# Fitting a minibinder to a fungal DUF6699 protein

The surface this binder covers is a patch of short helices and glycine-rich loops, where aromatic and aliphatic side chains lie among charged ones. It belongs to a DUF6699 domain-containing protein from the Marasmiineae fungi, and the sequence here may be just one domain of that protein. The binder is an 82-residue miniprotein that meets the patch mainly with its beta strands. All structures and changes in binding described here come from computation, with nothing measured in the lab.

Target sequence: MHPLLASTHLSHAPISYDVRLAPSSTSIVDRRTRTPIPPHTLSQPATDPPSAKSVLRCDKLPWPVIFHAASTITNLDLLRAVHSALSMQVTQEEWDALGHGTHAQLKATRAYETRCAAAGLGTGAWEGGIRRIDWLGEKTCLVGIEVDRSSVESGVGKLIFARP

Starting binder: MFIPISLEFKGEIVLINLNIRRAGRRARRRSGGSDNTVNIRIFYKKRKKELQKLVKKIIKILKLIFEARGFEVKVEEEEFKN

The predicted pose of the binder on its target:
């Protein structure tokens, strides 16, 4: 995993990216200095060895983030894919699979309601429906990817989120 | 588009699921009937009279809101098992 994204049990990666925002020079910053990550760094391969496929999971999400690029996945490509995946609407089938009235459904409903309340009435947030990002609750900042020590595959890891 | 709503009334949970489907630009060219639909599924303990009364009011309000905006409304009431 590129040093920008590499997280360990001891420390988060240098990156801070709030996935509520589209990836940009203002939203992708160094966690410590709060300055933009250089475009040259964002254009580098996200994995070592470089890969065109990525499978990222998160303990908070019931779905993995899976994406394929036509060529080598860059750091920016990876961040765009994570943003896109978390912005997806949740289908009725996915919702029903959680079981009606379960803790998982109620927790996700509260997180959705909280996000909509924070955005304000009339912003259209409620009318947009529940989205996968609602499973993150308050922890919407990507602060690294932890590689499974038993995994030998490039592009496989666990997304680590923190509060903004 | 999917909108979950949860309510608690007198210690009981009522779940409301709104599945909203909007017709695309191509579907609008077909006239007649509504191209926009909402499927409302409501889960509650149907034996509880107070919940029956609440749910009837909720359905009436939701129908008025969505029909006023041109939606075809379908309502399904389901027993809440747990």
């Amino acid at each position: 995993m590129h040093p920008l994204l590499a997280s360990t049990h001891l420390s988060h990666a240098p990156i801070s990216y709030d996935v509520r925002l589209a990836p940009s020079s203002t939203s992708i910053v160094d966690r410590r200095t709060r300055t933009p990550i250089p475009p040259h760094t964002l254009s580098q391969p996200a994995t070592d060895p470089p890969s065109a496929k990525s499978v990222l999971r998160c303990d908070k999400l019931p779905w993995p983030v899976i994406f394929h690029a036509a060529s080598t996945i860059t750091n920016l490509d990876l961040l765009r894919a994570v943003h896109s995946a978390l912005s997806m609407q949740v289908t009725q089938e996915e919702w029903d699979a959680l079981g009606h009235g379960t803790h998982a459904q109620l927790k996700a409903t509260r997180a959705y309601e909280t996000r909509c309340a924070a955005a304000g009435l009339g912003t259209g947030a409620w009318e947009g429906g529940i989205r996968r990002i609602d499973w993150l609750g308050e922890k919407t900042c990507l602060v690294g990817i932890e590689v499974d020590r038993s995994s030998v595959e490039s592009g496989v890891g666990k997304l680590i989120f923190a509060r903004p | 588009m999917f909108i979950p709503i949860s309510l608690e009334f007198k210690g009981e949970i009522v779940l409301i699921n709104l599945n909203i489907r909007r017709a695309g630009r191509r579907a609008r060219r077909r006239s007649g009937g509504s191209d926009n639909t909402v499927n409302i599924r409501i889960f509650y303990k149907k034996r509880k009279k107070e919940l029956q009364k609440l749910v009837k009011k909720i359905i009436k309000i939701l129908k008025l809101i969505f029909e006023a905006r041109g939606f075809e409304v379908k309502v399904e009431e389901e027993e809440f098992k747990n």

In the starting model, the binder's first strand lies along the target's Trp95, Thr109, Tyr112 and Ile130. Its second and third strands reach the target's Gln92, Asp96 and His100, and its tail touches Gly101. Each candidate is built from, and compared with, the reference: the top-ranked design up to that point.

## 1. Pro4 to Phe and Arg41 to His

Changing the binder's Pro4 to Phe and Arg41 to His is predicted to weaken binding. Phe4, in the first strand, meets the same target residues as the proline: Trp95, Thr109, Tyr112 and Ile130. His41, in the third strand, has no lasting contact to replace the arginine's salt bridge with the target's Asp96.

The binder also shifts, gaining polar contacts with the target's Arg110 and Glu113 but losing the backbone hydrogen bond from its Phe2 to the target's Ile130. A bulky ring at position 4 may displace the strand, though the two substitutions cannot be judged separately.

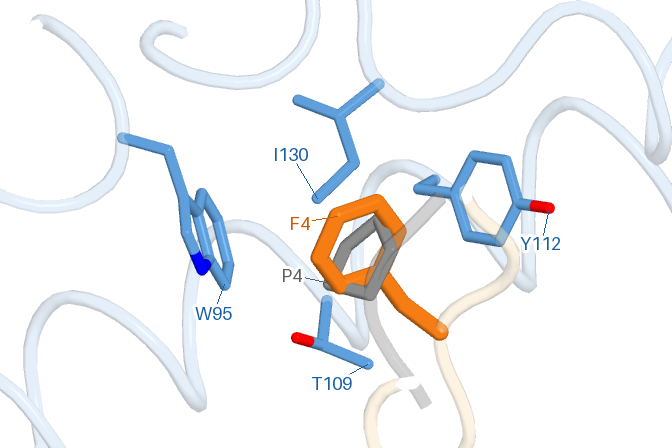
Pro4 to Phe, with the old side chain in gray, the new one in orange and the target's Trp95, Thr109, Tyr112 and Ile130 in blue. Throughout, dashed lines are the polar contacts of just the one model drawn; the text counts only contacts that most of the models share.

## 2. Pro4 to Met and Phe80 to Leu

With Pro4 changed to Met and Phe80 to Leu, the binder is much less likely to bind, by the model. No reliable placement emerges, so there are no new contacts to read. The candidate gives up both a rigid ring in the first strand and the aromatic that rests against the target's Gly101, and either could matter.

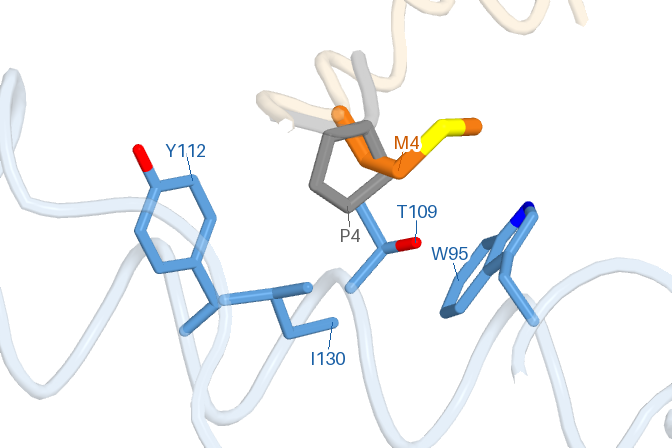
Pro4 to Met, shown with the target's Trp95, Thr109, Tyr112 and Ile130.

## 3. Phe43 to Tyr

Replacing Phe43 with Tyr gives a design that ranks worse. This third-strand ring still lies against the target's His100, and its new hydroxyl allows a hydrogen bond to that histidine. The contacts look like a gain and do not account for the drop, so the starting design remains the reference.

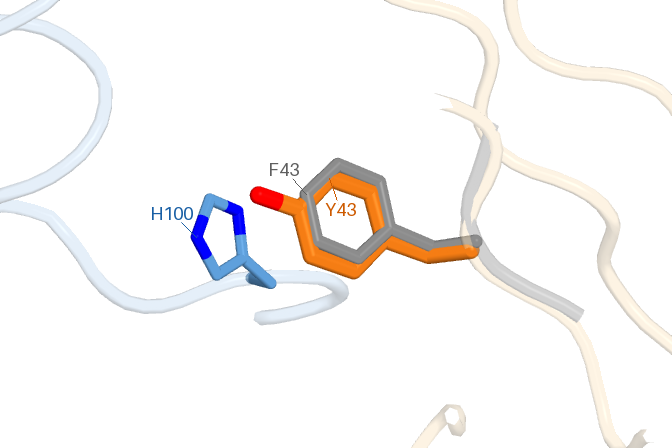
Phe43 to Tyr beside the target's His100.

## 4. Met1 to Leu

Changing Met1 to Leu is predicted to strengthen binding. The methionine at the tip of the first strand spans the target's Glu127, Gly128 and Gly129, while leucine keeps only Gly128.

The gains appear further along. The binder's Ser6 now hydrogen-bonds to the target's Glu113, and its Ile13 meets the target's Leu106, although the Arg41 salt bridge is lost. A shorter, branched side chain at the tip may let the strands settle differently. Leu1 is carried forward.

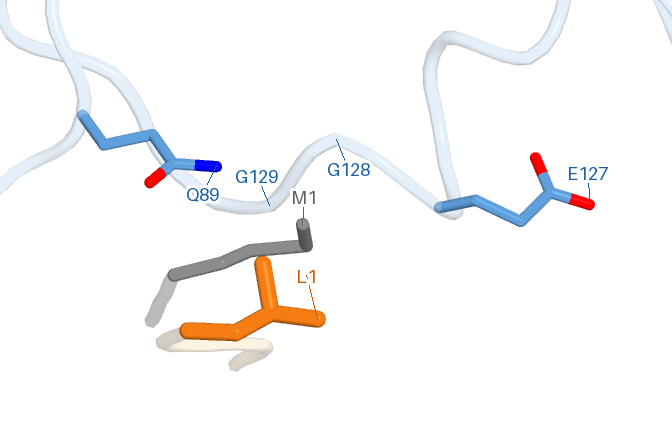
Met1 to Leu near the target's Gln89, Glu127, Gly128 and Gly129.

## 5. Pro4 to Met

Substituting Met for Pro4, this time alone, yields what is expected to be a much weaker binder. Methionine reaches the same target residues, Trp95, Thr109, Tyr112 and Ile130, but other binder positions suffer: Phe2 and Asn17 lose the target's Trp95, and Ile3 loses Tyr112. A new contact with the target's Val90 and the return of the Arg41 salt bridge do not compensate.

Being hydrophobic is evidently not enough here. Proline is compact and restricts the backbone, which may be what seats the neighboring residues.

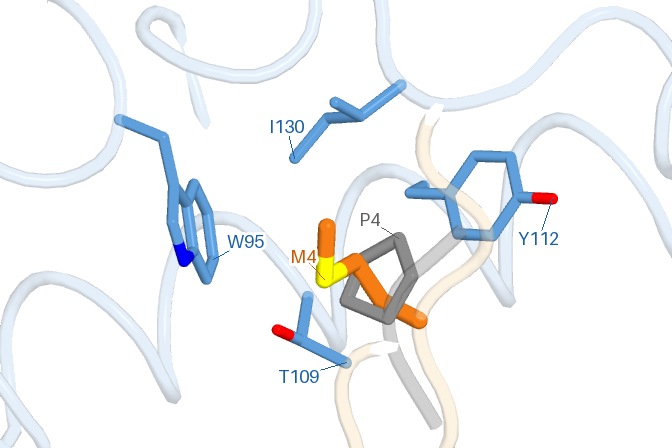
Pro4 to Met among the target's Trp95, Thr109, Tyr112 and Ile130.

## 6. Phe80 to Pro and Asn82 to Pro

Putting proline in place of both Phe80 and Asn82 makes the design rank far worse. In the reference, Phe80 in the binder's tail covers the target's Gly101, Thr102 and His103, while Asn82 only brushes His103. Neither proline holds a contact.

The backbone hydrogen bond from the binder's Lys81 to the target's Gly101 also disappears, and the binder's Leu15 loses the target's Gln105 and Thr109. Prolines on either side of Lys81 probably keep the tail from following the target's loop, though the damage cannot be assigned to one of them.

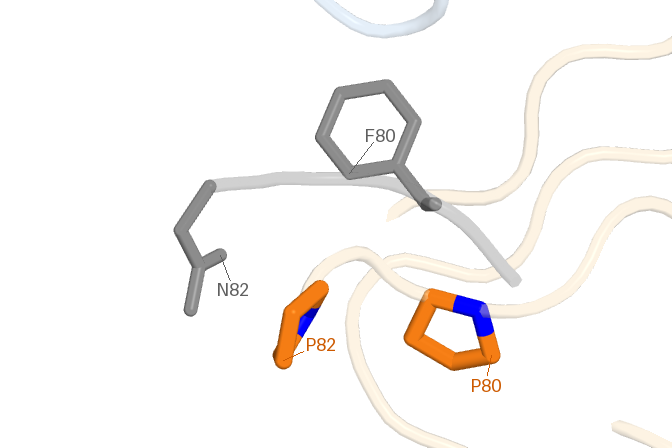
Phe80 to Pro and Asn82 to Pro, with the old binder laid onto the new pose and no target residue near enough to draw.

## 7. Pro4 to Leu and Ile13 to Val

Pro4 to Leu, paired with Ile13 to Val, is predicted to weaken binding sharply. The model cannot place this binder with any certainty. Valine shortens the second-strand side chain that touches the target's Leu106, but its effect is not isolated. The result fits the earlier trouble with replacing Pro4.

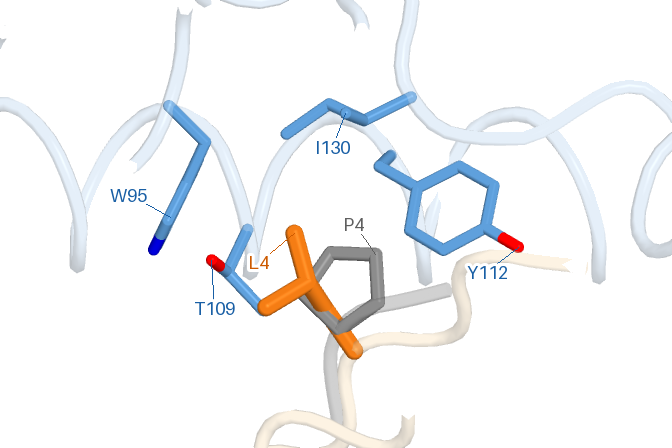
Pro4 to Leu, shown with the target's Trp95, Thr109, Tyr112 and Ile130.

## 8. Phe80 to Leu and Asn82 to Tyr

The candidate with Phe80 changed to Leu and Asn82 to Tyr is expected to be a far weaker binder. Leu80 only grazes the target's His100 and Gly101, while Tyr82 settles against His100, Gly101 and Thr102.

Meanwhile the binder's Leu15 loses the target's Gln105 and Leu106, and its Ser6 loses a hydrogen bond to Glu113. A flat ring suits the exposed backbone of a glycine loop, but offering it from position 82 instead of 80 may pull the strands out of place. Neither substitution is kept.

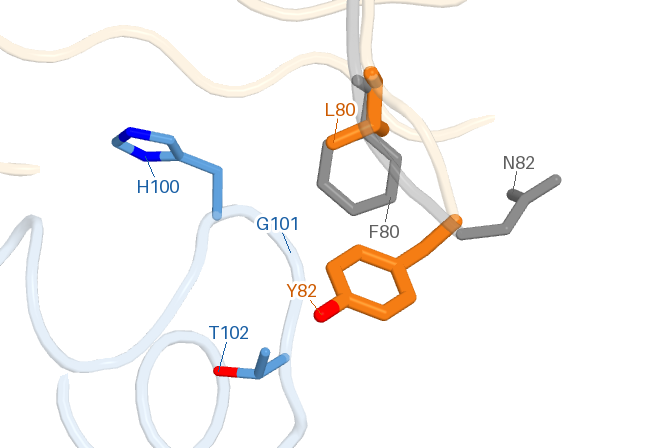
Phe80 to Leu and Asn82 to Tyr near the target's His100, Gly101 and Thr102, with the old binder laid onto the new pose.

## 9. Glu8 to Met

Changing Glu8 to Met leaves predicted binding about the same. The first-strand glutamate forms a salt bridge with the target's Arg110, which the uncharged methionine merely skims. That pairing seems to add little, as is common when water competes for both charges. The reference keeps Glu8.

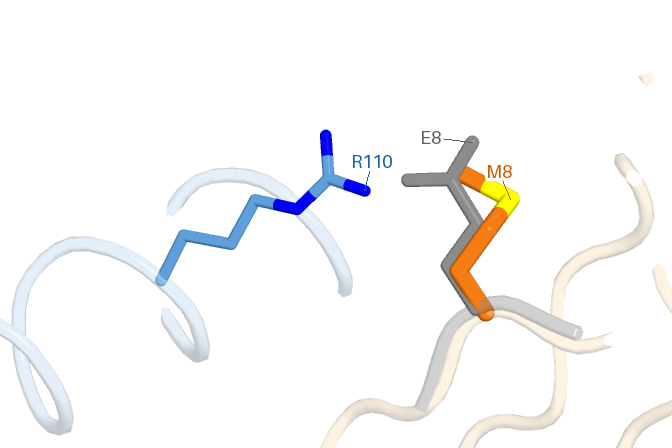
Glu8 to Met beside the target's Arg110.

## 10. Ala27 to Ser and Phe43 to Tyr

Ala27 to Ser together with Phe43 to Tyr makes the design more likely to bind, by the model. Position 27, in the binder's first helix, has no consistent target contact with either side chain. Tyr43 stays against the target's His100 and Gly101 and adds a hydrogen bond to His100. The binder's Arg41 regains its salt bridge with the target's Asp96, while its Phe2 loses Trp95.

The same tyrosine made the same hydrogen bond in candidate 3, which ranked worse, so that bond alone cannot explain the gain. Leu1, Ser27 or their combination with Tyr43 may make the difference. Both substitutions join the reference.

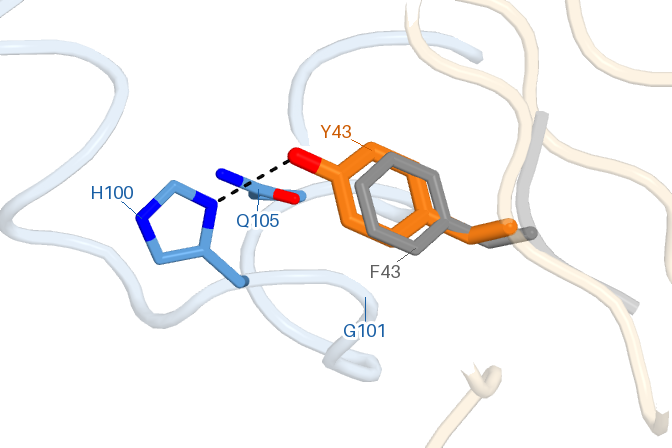
Phe43 to Tyr with the target's His100, Gly101 and Gln105.

## 11. Lys81 to Arg

With Lys81 changed to Arg, the design ranks about level with the reference. This tail residue keeps its backbone hydrogen bond to the target's Gly101, and arginine adds a bond to the backbone of His100. The shared main-chain contact may matter more than which positive side chain is attached. Lys81 stays.

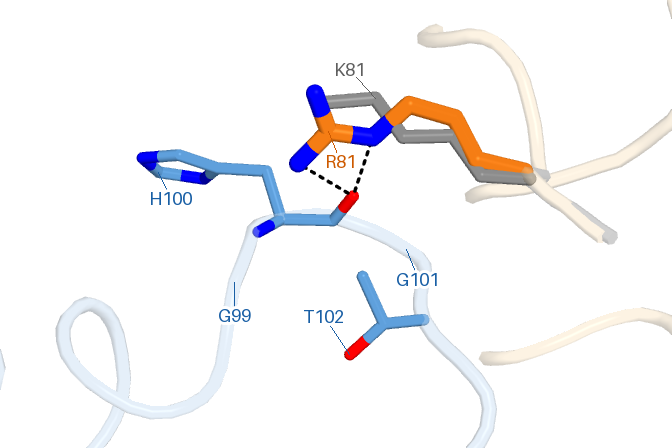
Lys81 to Arg along the target's Gly99, His100, Gly101 and Thr102.

## 12. Pro4 to Lys

Replacing Pro4 with Lys makes binding far less likely, by the model, and leaves no trustworthy pose. Lysine would bring a long, charged chain into the largely nonpolar site formed by the target's Trp95, Thr109, Tyr112 and Ile130. Since uncharged methionine also fares poorly, losing proline's shape and rigidity is the more general explanation.

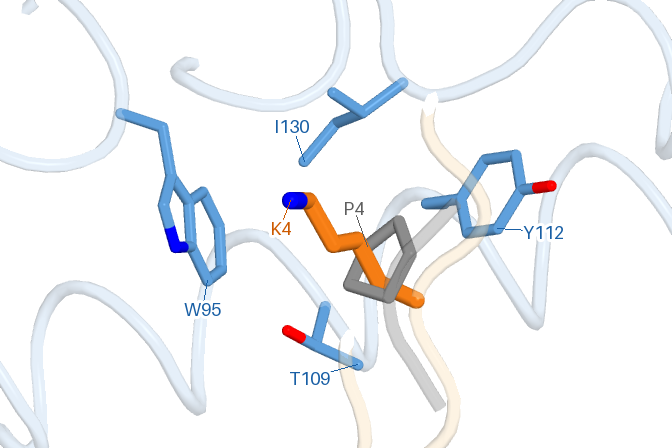
Pro4 to Lys, shown with the target's Trp95, Thr109, Tyr112 and Ile130.

## 13. Phe2 to Ile

Changing Phe2 to Ile produces what is expected to be a stronger binder. In the reference, this first-strand phenylalanine lies against the target's Thr91 and Gln92. Isoleucine keeps those contacts and the backbone hydrogen bond to Ile130, and its side chain also fits against Trp95 and Ile130.

Nearby, the binder's Asn17 gains hydrogen bonds to the target's Gln92 and Trp95, and its Asn19 moves against Gln92. Isoleucine favors strands and is smaller than phenylalanine, so it may allow a closer fit. Ile2 is carried forward.

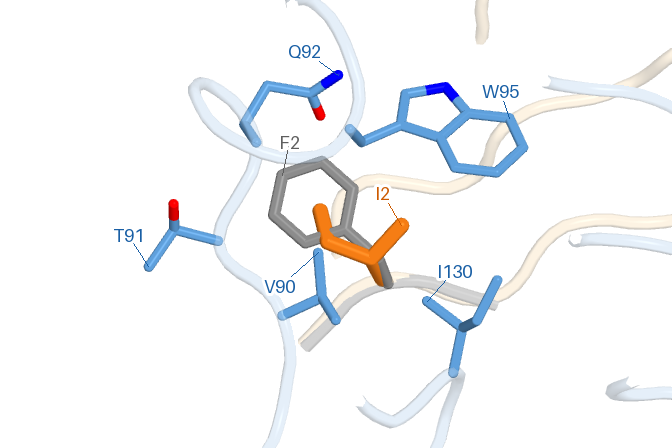
Phe2 to Ile among the target's Val90, Thr91, Gln92, Trp95 and Ile130.

## 14. Asn17 to Asp

Swapping Asn17 for Asp makes little difference to predicted binding. In the second strand, aspartate keeps its contact and hydrogen bond with the target's Trp95 but loses the bond to Gln92, plausibly because it lacks asparagine's donor group. At the target's His100, a hydrogen bond from the binder's Glu78 replaces the one from Tyr43. These exchanges seem to balance, and the reference stands.

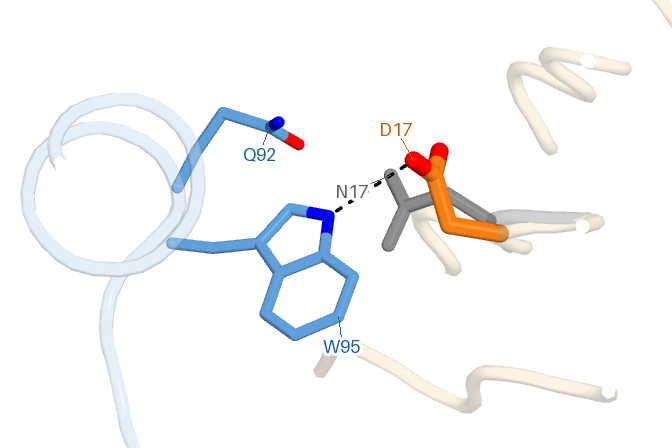
Asn17 to Asp beside the target's Gln92 and Trp95.

## 15. Asn17 to Leu

Asn17 to Leu ranks roughly the same as the reference. Leucine cannot form asparagine's side-chain hydrogen bonds, but it still rests on the target's Trp95. The binder's Leu15 now touches that tryptophan as Ile2 loses it, and Tyr43 switches its hydrogen bond from the target's His100 to Trp95. Contact with the tryptophan is what Asn, Asp and Leu share here, and it may count for more than any particular hydrogen bond. Asn17 is retained.

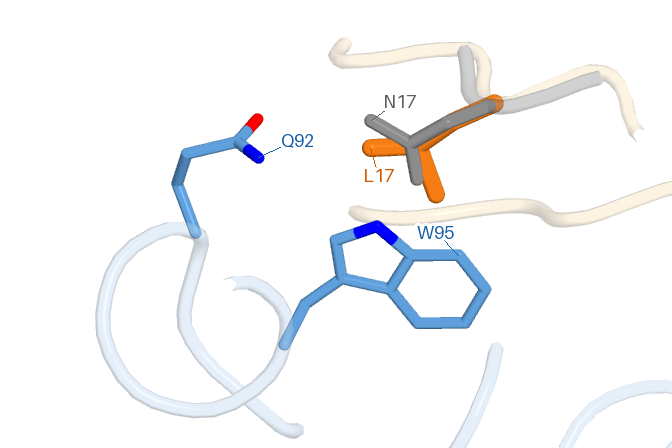
Asn17 to Leu beside the target's Gln92 and Trp95.

## What the target wants from a binder

The best design overall is candidate 13, which carries Met1 to Leu, Phe2 to Ile, Ala27 to Ser and Phe43 to Tyr. It ranks far better than the start, and the model is confident in its interface.

Final binder: LIIPISLEFKGEIVLINLNIRRAGRRSRRRSGGSDNTVNIRIYYKKRKKELQKLVKKIIKILKLIFEARGFEVKVEEEEFKN

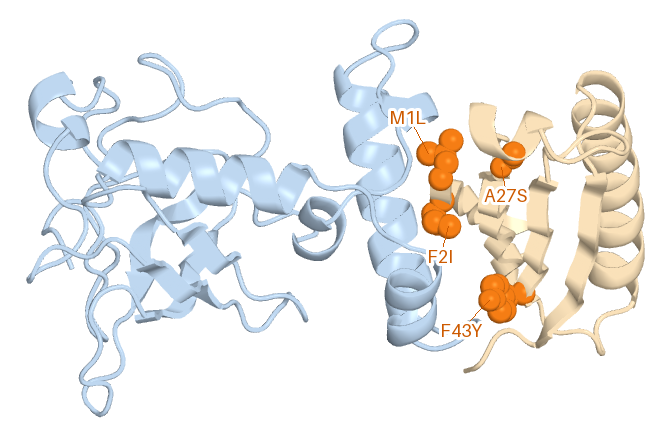
The final complex, with the target in pale blue, the binder in pale orange and the side chains that differ from the start as orange spheres.

The predictions favor a compact, nonpolar start to the first strand: leucine at binder position 1, isoleucine at 2 and proline at 4. Positions 2 and 4 share the target's Trp95 and Ile130, with a backbone hydrogen bond from position 2 to Ile130. Further along, the binder's Ser6 bonds to the target's Glu113, and the aliphatic Ile13 and Leu15 cover the target's helix around Leu106.

At the target's loop from His100 to His103, the favored design has aromatic rings at binder positions 43 and 80 and a backbone hydrogen bond from position 81 to Gly101. Tyrosine at 43 is favored only in the context of Leu1 and Ser27. Positions 8, 17 and 81 tolerate the side chains tried, and the salt bridge from Arg41 to the target's Asp96 appears in both better and worse designs.

Above all, the predictions argue against replacing Pro4, since every candidate that does so ranks lower. They also discourage reworking the tail at the expense of Phe80, although that residue is never changed alone.